# Substitutions in a minibinder against a BTB domain-containing protein

The target was a BTB domain-containing protein from Chlamydomonadales.

Target sequence: MAGRRSPTSSPPARRPARPAPASPPRRTRHADMGALLDAQPDGTADLTLVVGSRRFPVHRAILIARCDYFRQRLEGGFADGAAAELNLPDADPAALELLLRCIYTGAVGIPAALAAAVAELADRLLLPELCSDAQAAVLSGITAETVVGSLLWAERLGGSFSGLLSSLKAWYLEHHEEVQEAAPDGLKRLSVESPDLMVELVGGLSRLAKRRRTA

Starting binder, a 92-residue miniprotein: GIDEEILKKFKYYKLLKYYLKKYKALYKEYKKLKKKIKKNKDKDSKDYRELERLEFEIARIKKYMALFFQEELGLSKEEAKEFVEKIVKKVE

Predicted starting complex, target first:
Amino acid sequence: MAGRRSPTSSPPARRPARPAPASPPRRTRHADMGALLDAQPDGTADLTLVVGSRRFPVHRAILIARCDYFRQRLEGGFADGAAAELNLPDADPAALELLLRCIYTGAVGIPAALAAAVAELADRLLLPELCSDAQAAVLSGITAETVVGSLLWAERLGGSFSGLLSSLKAWYLEHHEEVQEAAPDGLKRLSVESPDLMVELVGGLSRLAKRRRTA
Amino acid sequence: GIDEEILKKFKYYKLLKYYLKKYKALYKEYKKLKKKIKKNKDKDSKDYRELERLEFEIARIKKYMALFFQEELGLSKEEAKEFVEKIVKKVE
């Protein structure tokens, strides 16, 4: 087991040593896929998603590979599977833009203002990881002004939103005085839109007050 | 009639098959829980909250099916809701 090194000849004397320039940044699939989406329209798209007046040129193969909704929607459908447009009624176009970026690149920052719309669209389009990330963004952005609306919204959705709903209830109970000050018609709104939720929250406040007296 | 022609086309639609499979599973659990609540004279609040959760999940799947029919058939929102009701009754 002999290690062999080629003998080195003396290199010619050339220029004085300078530090090598830094290598250019490596290309990544995330950056390249994001650039592909940003380049539309560039003639490569083979499908357009339509939401109201907004049009989103996209690539069928990418949607099929990355999203179970589109895989199931675009495979095994009607014989006119060459249709150039697909309507998505009731979709928020800003949420769809973020969702498409997630599909193409695998990651997206979710602004608090869009988090609820992204969560709903991700649930509808069968993207459970994005839906979970959007729900975390809803919770992290909650305020005393917004929590009652978020409670009613999350309750109406049920299912995969039940963990978020539980977290919002806990937040409400912990911050109820701030909520009453910042959103003074919150209990009236609860009594009209979800009386059972209102009763549950009021009962939670009563139990909290009793524990404080007996502790 | 036209409903039968549409249903024949839709048996090849993977997304509709997915929605109906999910609806059928949810409806089965819903019916089971309703039967449990009917048998219990004491009303367990956890069972009523779970029933409400199932009702919301069922409503959401129906909404997704209605959106699908608006997309594929150009139906109005009201027409799509009616069509969803006809279709889900066939799997209940």

All structures and binding effects described here came from computation, not measurement.

1. The first variant changed L to M at position 15, R to K at 49, F to Q at 56 and E to M at 71. Its predicted affinity sank far below that of the parent sequence, here the starting binder. In the parent, L15 lay against target Y69, Q72 and R73, R49 formed salt bridges with target E155 and E200, and F56 rested on target E155 and R156. Binder E71 hydrogen-bonded to target Y69 and paired with target R73 and R124. The variant could not be placed reliably on the target, and no single substitution could be blamed.

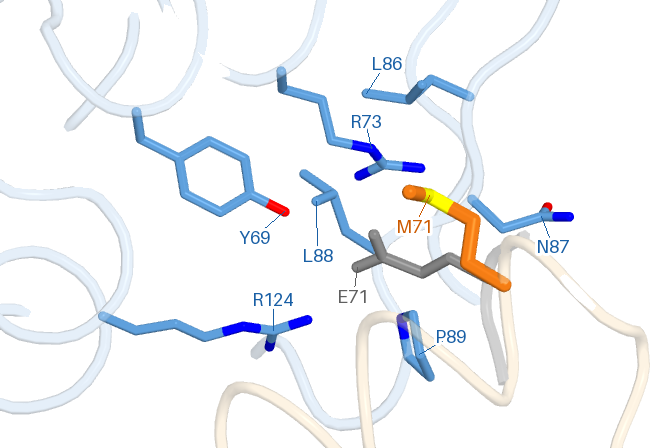
E to M at position 71, overlaid on the parent's pose near target Y69, R73 and R124, with the old side chain gray, the new one orange and target residues blue. Here and below, any dashes link polar atoms that lie close in one sampled model; the text follows the consensus of the predictions, so the two can differ.

2. Next came L to M at position 15, Y to V at 19, R to Y at 49 and E to P at 52. The way I read the prediction, this was a loss for binding. The binder settled differently, with Y49 far from the acidic partners of R49 and instead against target Y69, L88, P89, R124 and L125. Binder P52 met target Y69, R73 and F78, while M15 and V19 made no lasting contact. Removing the arginine's charge and putting proline in a helix may both have disfavored the original arrangement.

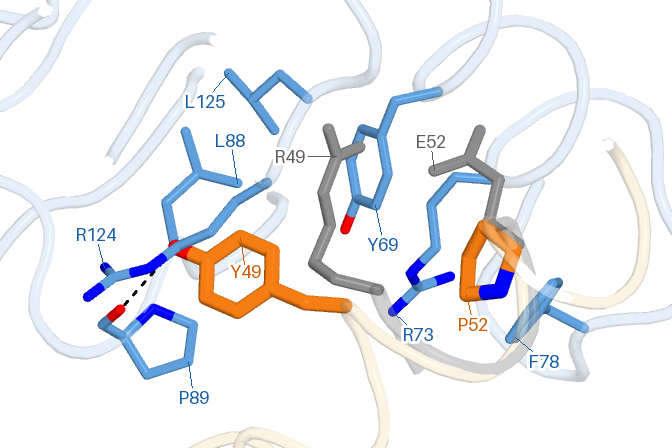
R to Y at position 49 and E to P at 52, with the parent overlaid on the variant's pose near target Y69, R73, F78 and P89.

3. This variant combined Y to F at position 13, L to F at 15, Y to D at 18 and E to A at 72. With these, modelled binding weakened sharply, and no dependable pose emerged. Binder Y13 had touched target F78, Y18 had covered target L126, and E72 had formed a salt bridge with target R73. Aspartate is a poor partner for leucine and alanine cannot pair with arginine, though the bulkier ring at 15 could also have contributed.

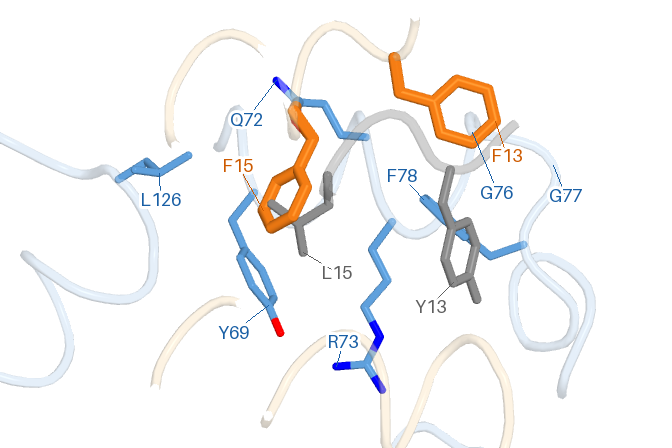
L to F at position 15 and Y to F at 13, near target Y69, Q72, R73 and F78.

4. The substitutions were Y to M at position 13, L to E at 15, E to R at 57 and L to D at 67. With them, the binder appeared in the model to bind much less tightly, and its position was uncertain. In the parent, L67 sat against target P89, D90 and R124, and E57 hydrogen-bonded to the backbone of target G159. Putting acids in place of both contacting leucines was plausibly costly, especially beside the negative target D90.

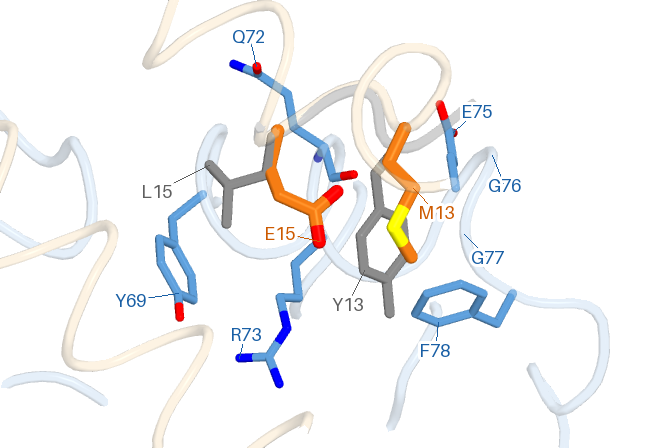
L to E at position 15 and Y to M at 13, overlaid on the parent's pose near target Y69, Q72, R73 and F78.

5. Following F to R at position 56, predicted binding was reduced. Like the phenylalanine, the arginine lay against target E155 and R156, and it added a salt bridge to E155. However, binder R49 lost its own bridge to that glutamate. The new pair therefore seemed to displace an existing one, while giving up an aromatic surface and bringing positive charge next to target R156.

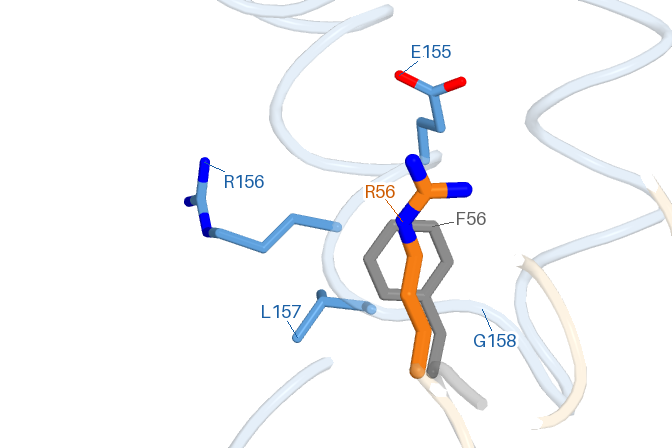
F to R at position 56, beside target E155 and R156.

6. Here the changes were F to M at position 10, R to K at 49, R to S at 53 and L to E at 67. All told, the variant was predicted to bind far more weakly, with no well-defined placement. Binder F10 had no consistent target contact, and R53 only grazed target G159. Lysine at 49 kept the charge but lacked arginine's broad hydrogen-bonding head, and glutamate at 67 again put an acid where leucine had met target D90. Their separate effects were unknown.

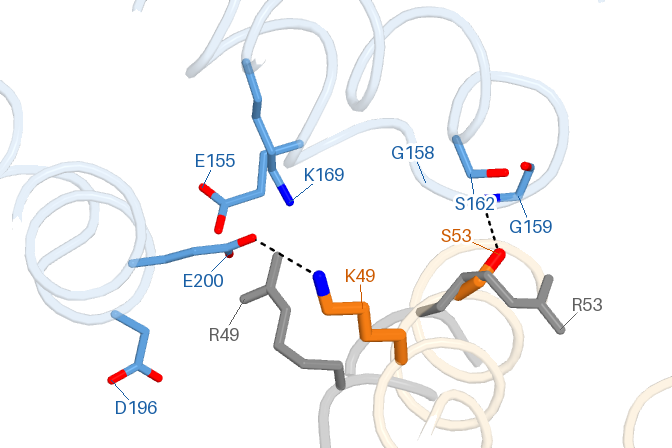
R to K at position 49 and R to S at 53, near target E155, G159 and E200.

7. This variant carried E to K at position 5, K to G at 14, L to E at 67 and I to V at 87. Its affinity probably sank well below the parent's, and the model offered no trustworthy pose. Binder E5 and I87 had not engaged the target, whereas K14 had leaned on target Q72. Glycine removed that side chain and tends to loosen helices. An acid at 67 was again a suspect, although it was never tried alone.

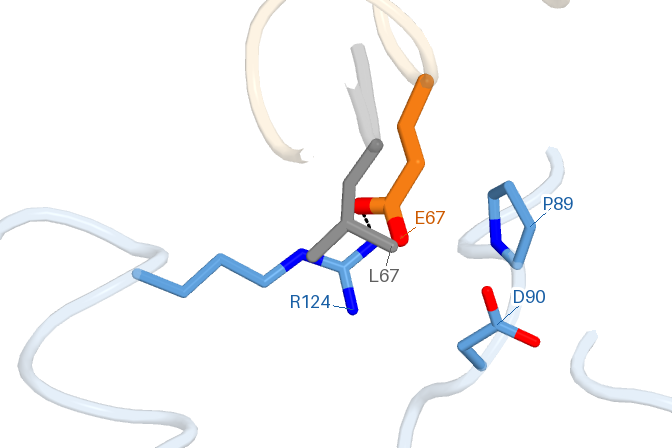
L to E at position 67, beside target P89, D90 and R124.

8. The next set was Y to F at position 13, L to M at 15, R to W at 49 and Y to D at 64. As I see it, the prediction was a heavy loss for binding. Binder Y64 had hydrogen-bonded to target D123 and lain along D123 and R124, so aspartate there would set like charges together. Tryptophan at 49 could not form salt bridges with target E155 and E200. Both were reasonable explanations, but the pose was too uncertain to check them.

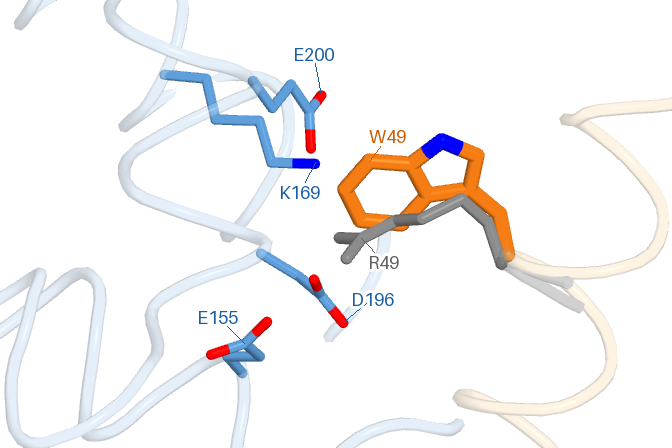
R to W at position 49, overlaid on the parent's pose near target E155, K169, D196 and E200.

9. With K to R at position 9, Y to W at 13, K to E at 14 and R to W at 60, computed binding weakened greatly. The binder found no convincing position. In the parent, K9 made no regular target contact, but R60 formed a salt bridge with target D123 and hydrogen-bonded to the backbone of target L157. A rigid, neutral tryptophan was unlikely to do both jobs, though the charge reversal at 14 or the other changes may have mattered too.

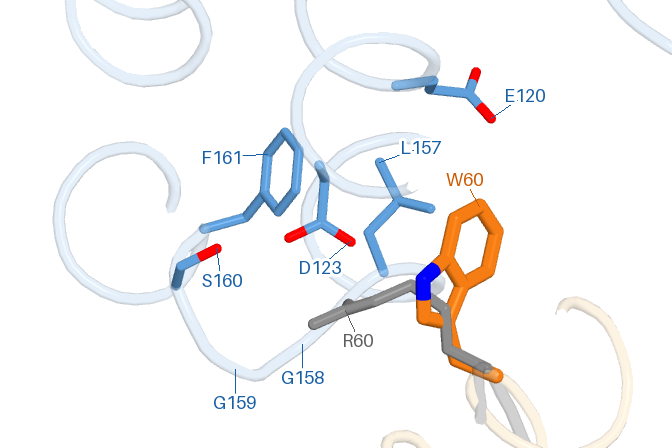
R to W at position 60, overlaid on the parent's pose near target D123, L157 and F161.

10. With Y to R at position 13, E to R at 57, Y to A at 64 and F to Y at 68, the binder appeared by prediction to hold the target far less tightly. Again its placement was unresolved. Alanine removed the ring and hydroxyl that had met target D123 and R124, while tyrosine added a hydroxyl to the ring that had rested on target R73. The loss of Y64 looked the likeliest cause, but it was not isolated.

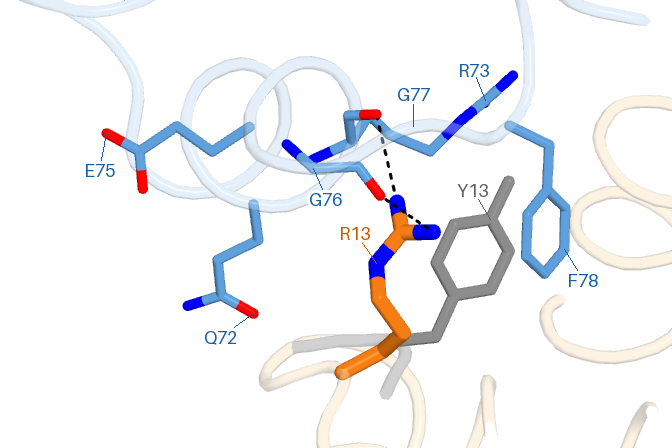
Y to R at position 13, near target Q72, R73, E75 and F78.

11. Following L to Q at position 15 alone, predicted binding was severely reduced, and no credible pose remained. The leucine had fitted against the ring of target Y69 and alongside Q72 and R73. Glutamine is similar in size but polar, which suggested that this spot needed a nonpolar side chain. Methionine and phenylalanine had appeared only alongside other changes, so whether leucine's exact shape also mattered stayed open.

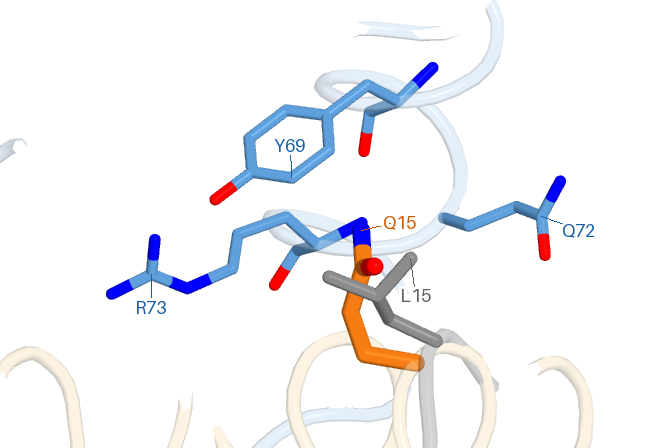
L to Q at position 15, overlaid on the parent's pose near target Y69, Q72 and R73.

12. This variant had Y to D at position 13, L to K at 51, K to R at 63 and E to Q at 71. All told, it was predicted to bind the target more strongly, and it became the parent sequence. Binder R63 formed a salt bridge with target D90, which the lysine had only brushed. Binder Q71 kept the hydrogen bond to target Y69 and lay against L86 and P89, but gave up the bridges to R73 and R124. Binder D13 scarcely reached target F78, K51 stayed clear of the target, and E57 lost its hydrogen bond to target G159. No substitution could take sole credit, but the ring at 13 and the charge at 71 seemed dispensable in this combination.

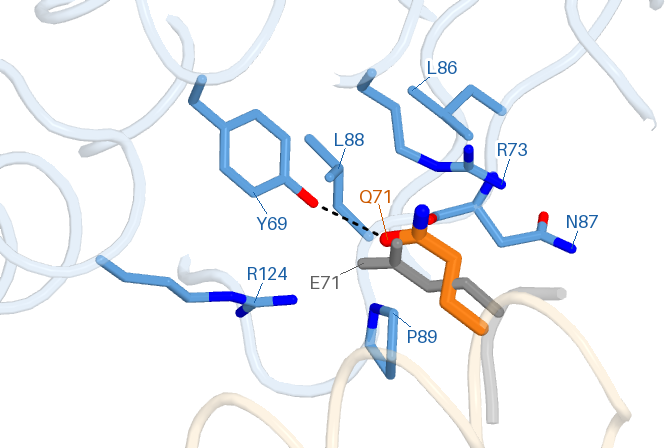
E to Q at position 71, near target Y69, R73, L86, P89 and R124.

13. The substitution R to S at position 53 was made on the new parent. The variant's predicted affinity rose above the parent's, and it was carried forward. The arginine had only skimmed target G159 and S162, whereas serine hydrogen-bonded to the backbone of G159. Glycine leaves its backbone accessible, which probably suited a short polar partner. The same substitution had been in variant 6, where the accompanying changes or the different parent may have hidden its benefit.

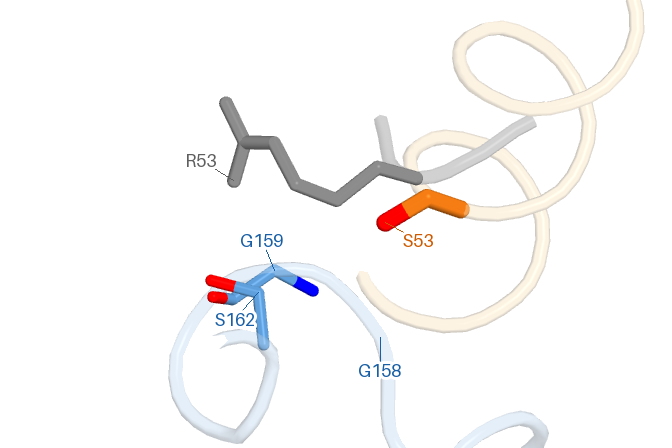
R to S at position 53, beside target G158, G159 and S162.

14. Next were L to T at position 15, E to Y at 52, Y to R at 64 and E to D at 72. The way I see it, they were a large predicted loss for binding. The binder shifted to another pose, where T15, R64 and D72 had no persistent contacts to replace those with target Y69, D123, R124 and R73. Binder Y52 lay against target Y69, L88, D90, R124 and L125, far from where the glutamate had sat near target E155 and D196. That new patch apparently did not make up for the lost ones.

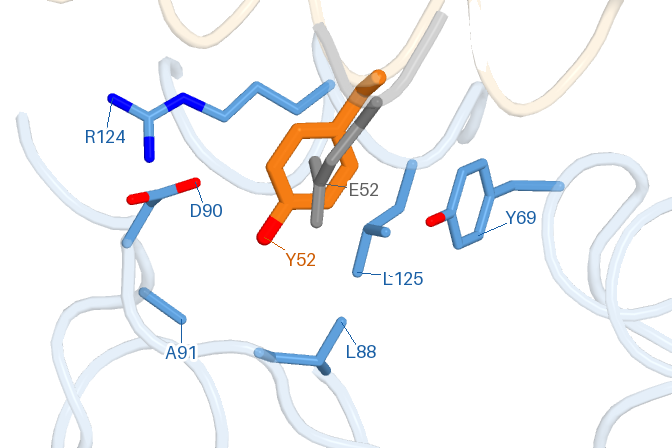
E to Y at position 52, with the parent overlaid on the variant's pose near target Y69, L88, D90 and R124.

15. With F to L at position 56, modelled binding weakened markedly. Leucine still touched target R156 and now met G158, but it no longer reached E155. Together with the arginine variant, this suggested that the site favored a broad, uncharged ring spanning E155 and R156. Hydrophobicity alone did not seem to be enough.

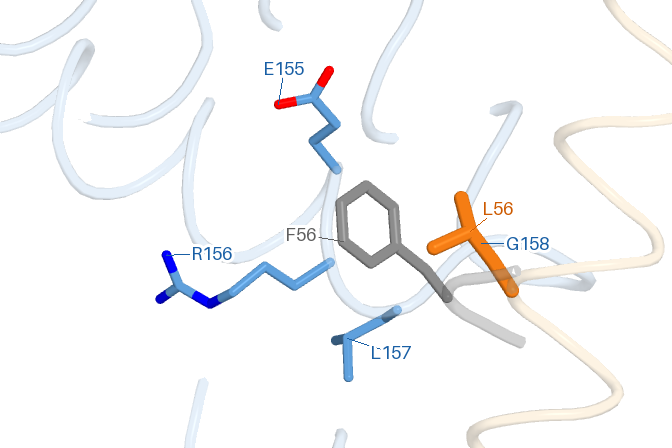
F to L at position 56, beside target E155, R156 and G158.

The best design was variant 13, which carried Y to D at position 13, L to K at 51, R to S at 53, K to R at 63 and E to Q at 71. It was predicted to bind far better than the starting binder, with a confidently modelled interface.

Final sequence: GIDEEILKKFKYDKLLKYYLKKYKALYKEYKKLKKKIKKNKDKDSKDYREKESLEFEIARIKRYMALFFQQELGLSKEEAKEFVEKIVKKVE

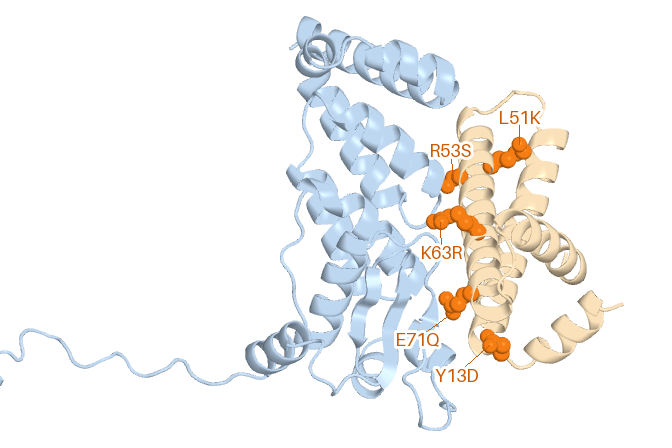
The final complex, with the target pale blue, the binder pale orange and the side chains that differ from the start as orange spheres.

For this target, the predictions favored an interface carried mainly by the binder's third helix, with support from the second. The clearest evidence came from single substitutions: nonpolar leucine at 15 against target Y69, phenylalanine at 56 across target E155 and R156, and a small hydrogen-bonding serine at 53 beside target G159.

The other preferences rested on modelled contacts and grouped changes. Arginines faced the target's acids, with R49 at E155 and E200, R60 at D123, and R63 at E120 in the final model, having earlier paired with D90. Binder Y64 supplied a ring and hydroxyl for target D123 and R124, L67 covered target P89, and neutral Q71 hydrogen-bonded to target Y69. Binder E72 paired with target R73, K14 with target E75, and Y18 covered target L126.

The predictions argued against polar residues at 15 and against arginine or leucine at 56. More tentatively, they disfavored acids at 67, replacing Y64, and trading the arginines at 49 or 60 for aromatic rings.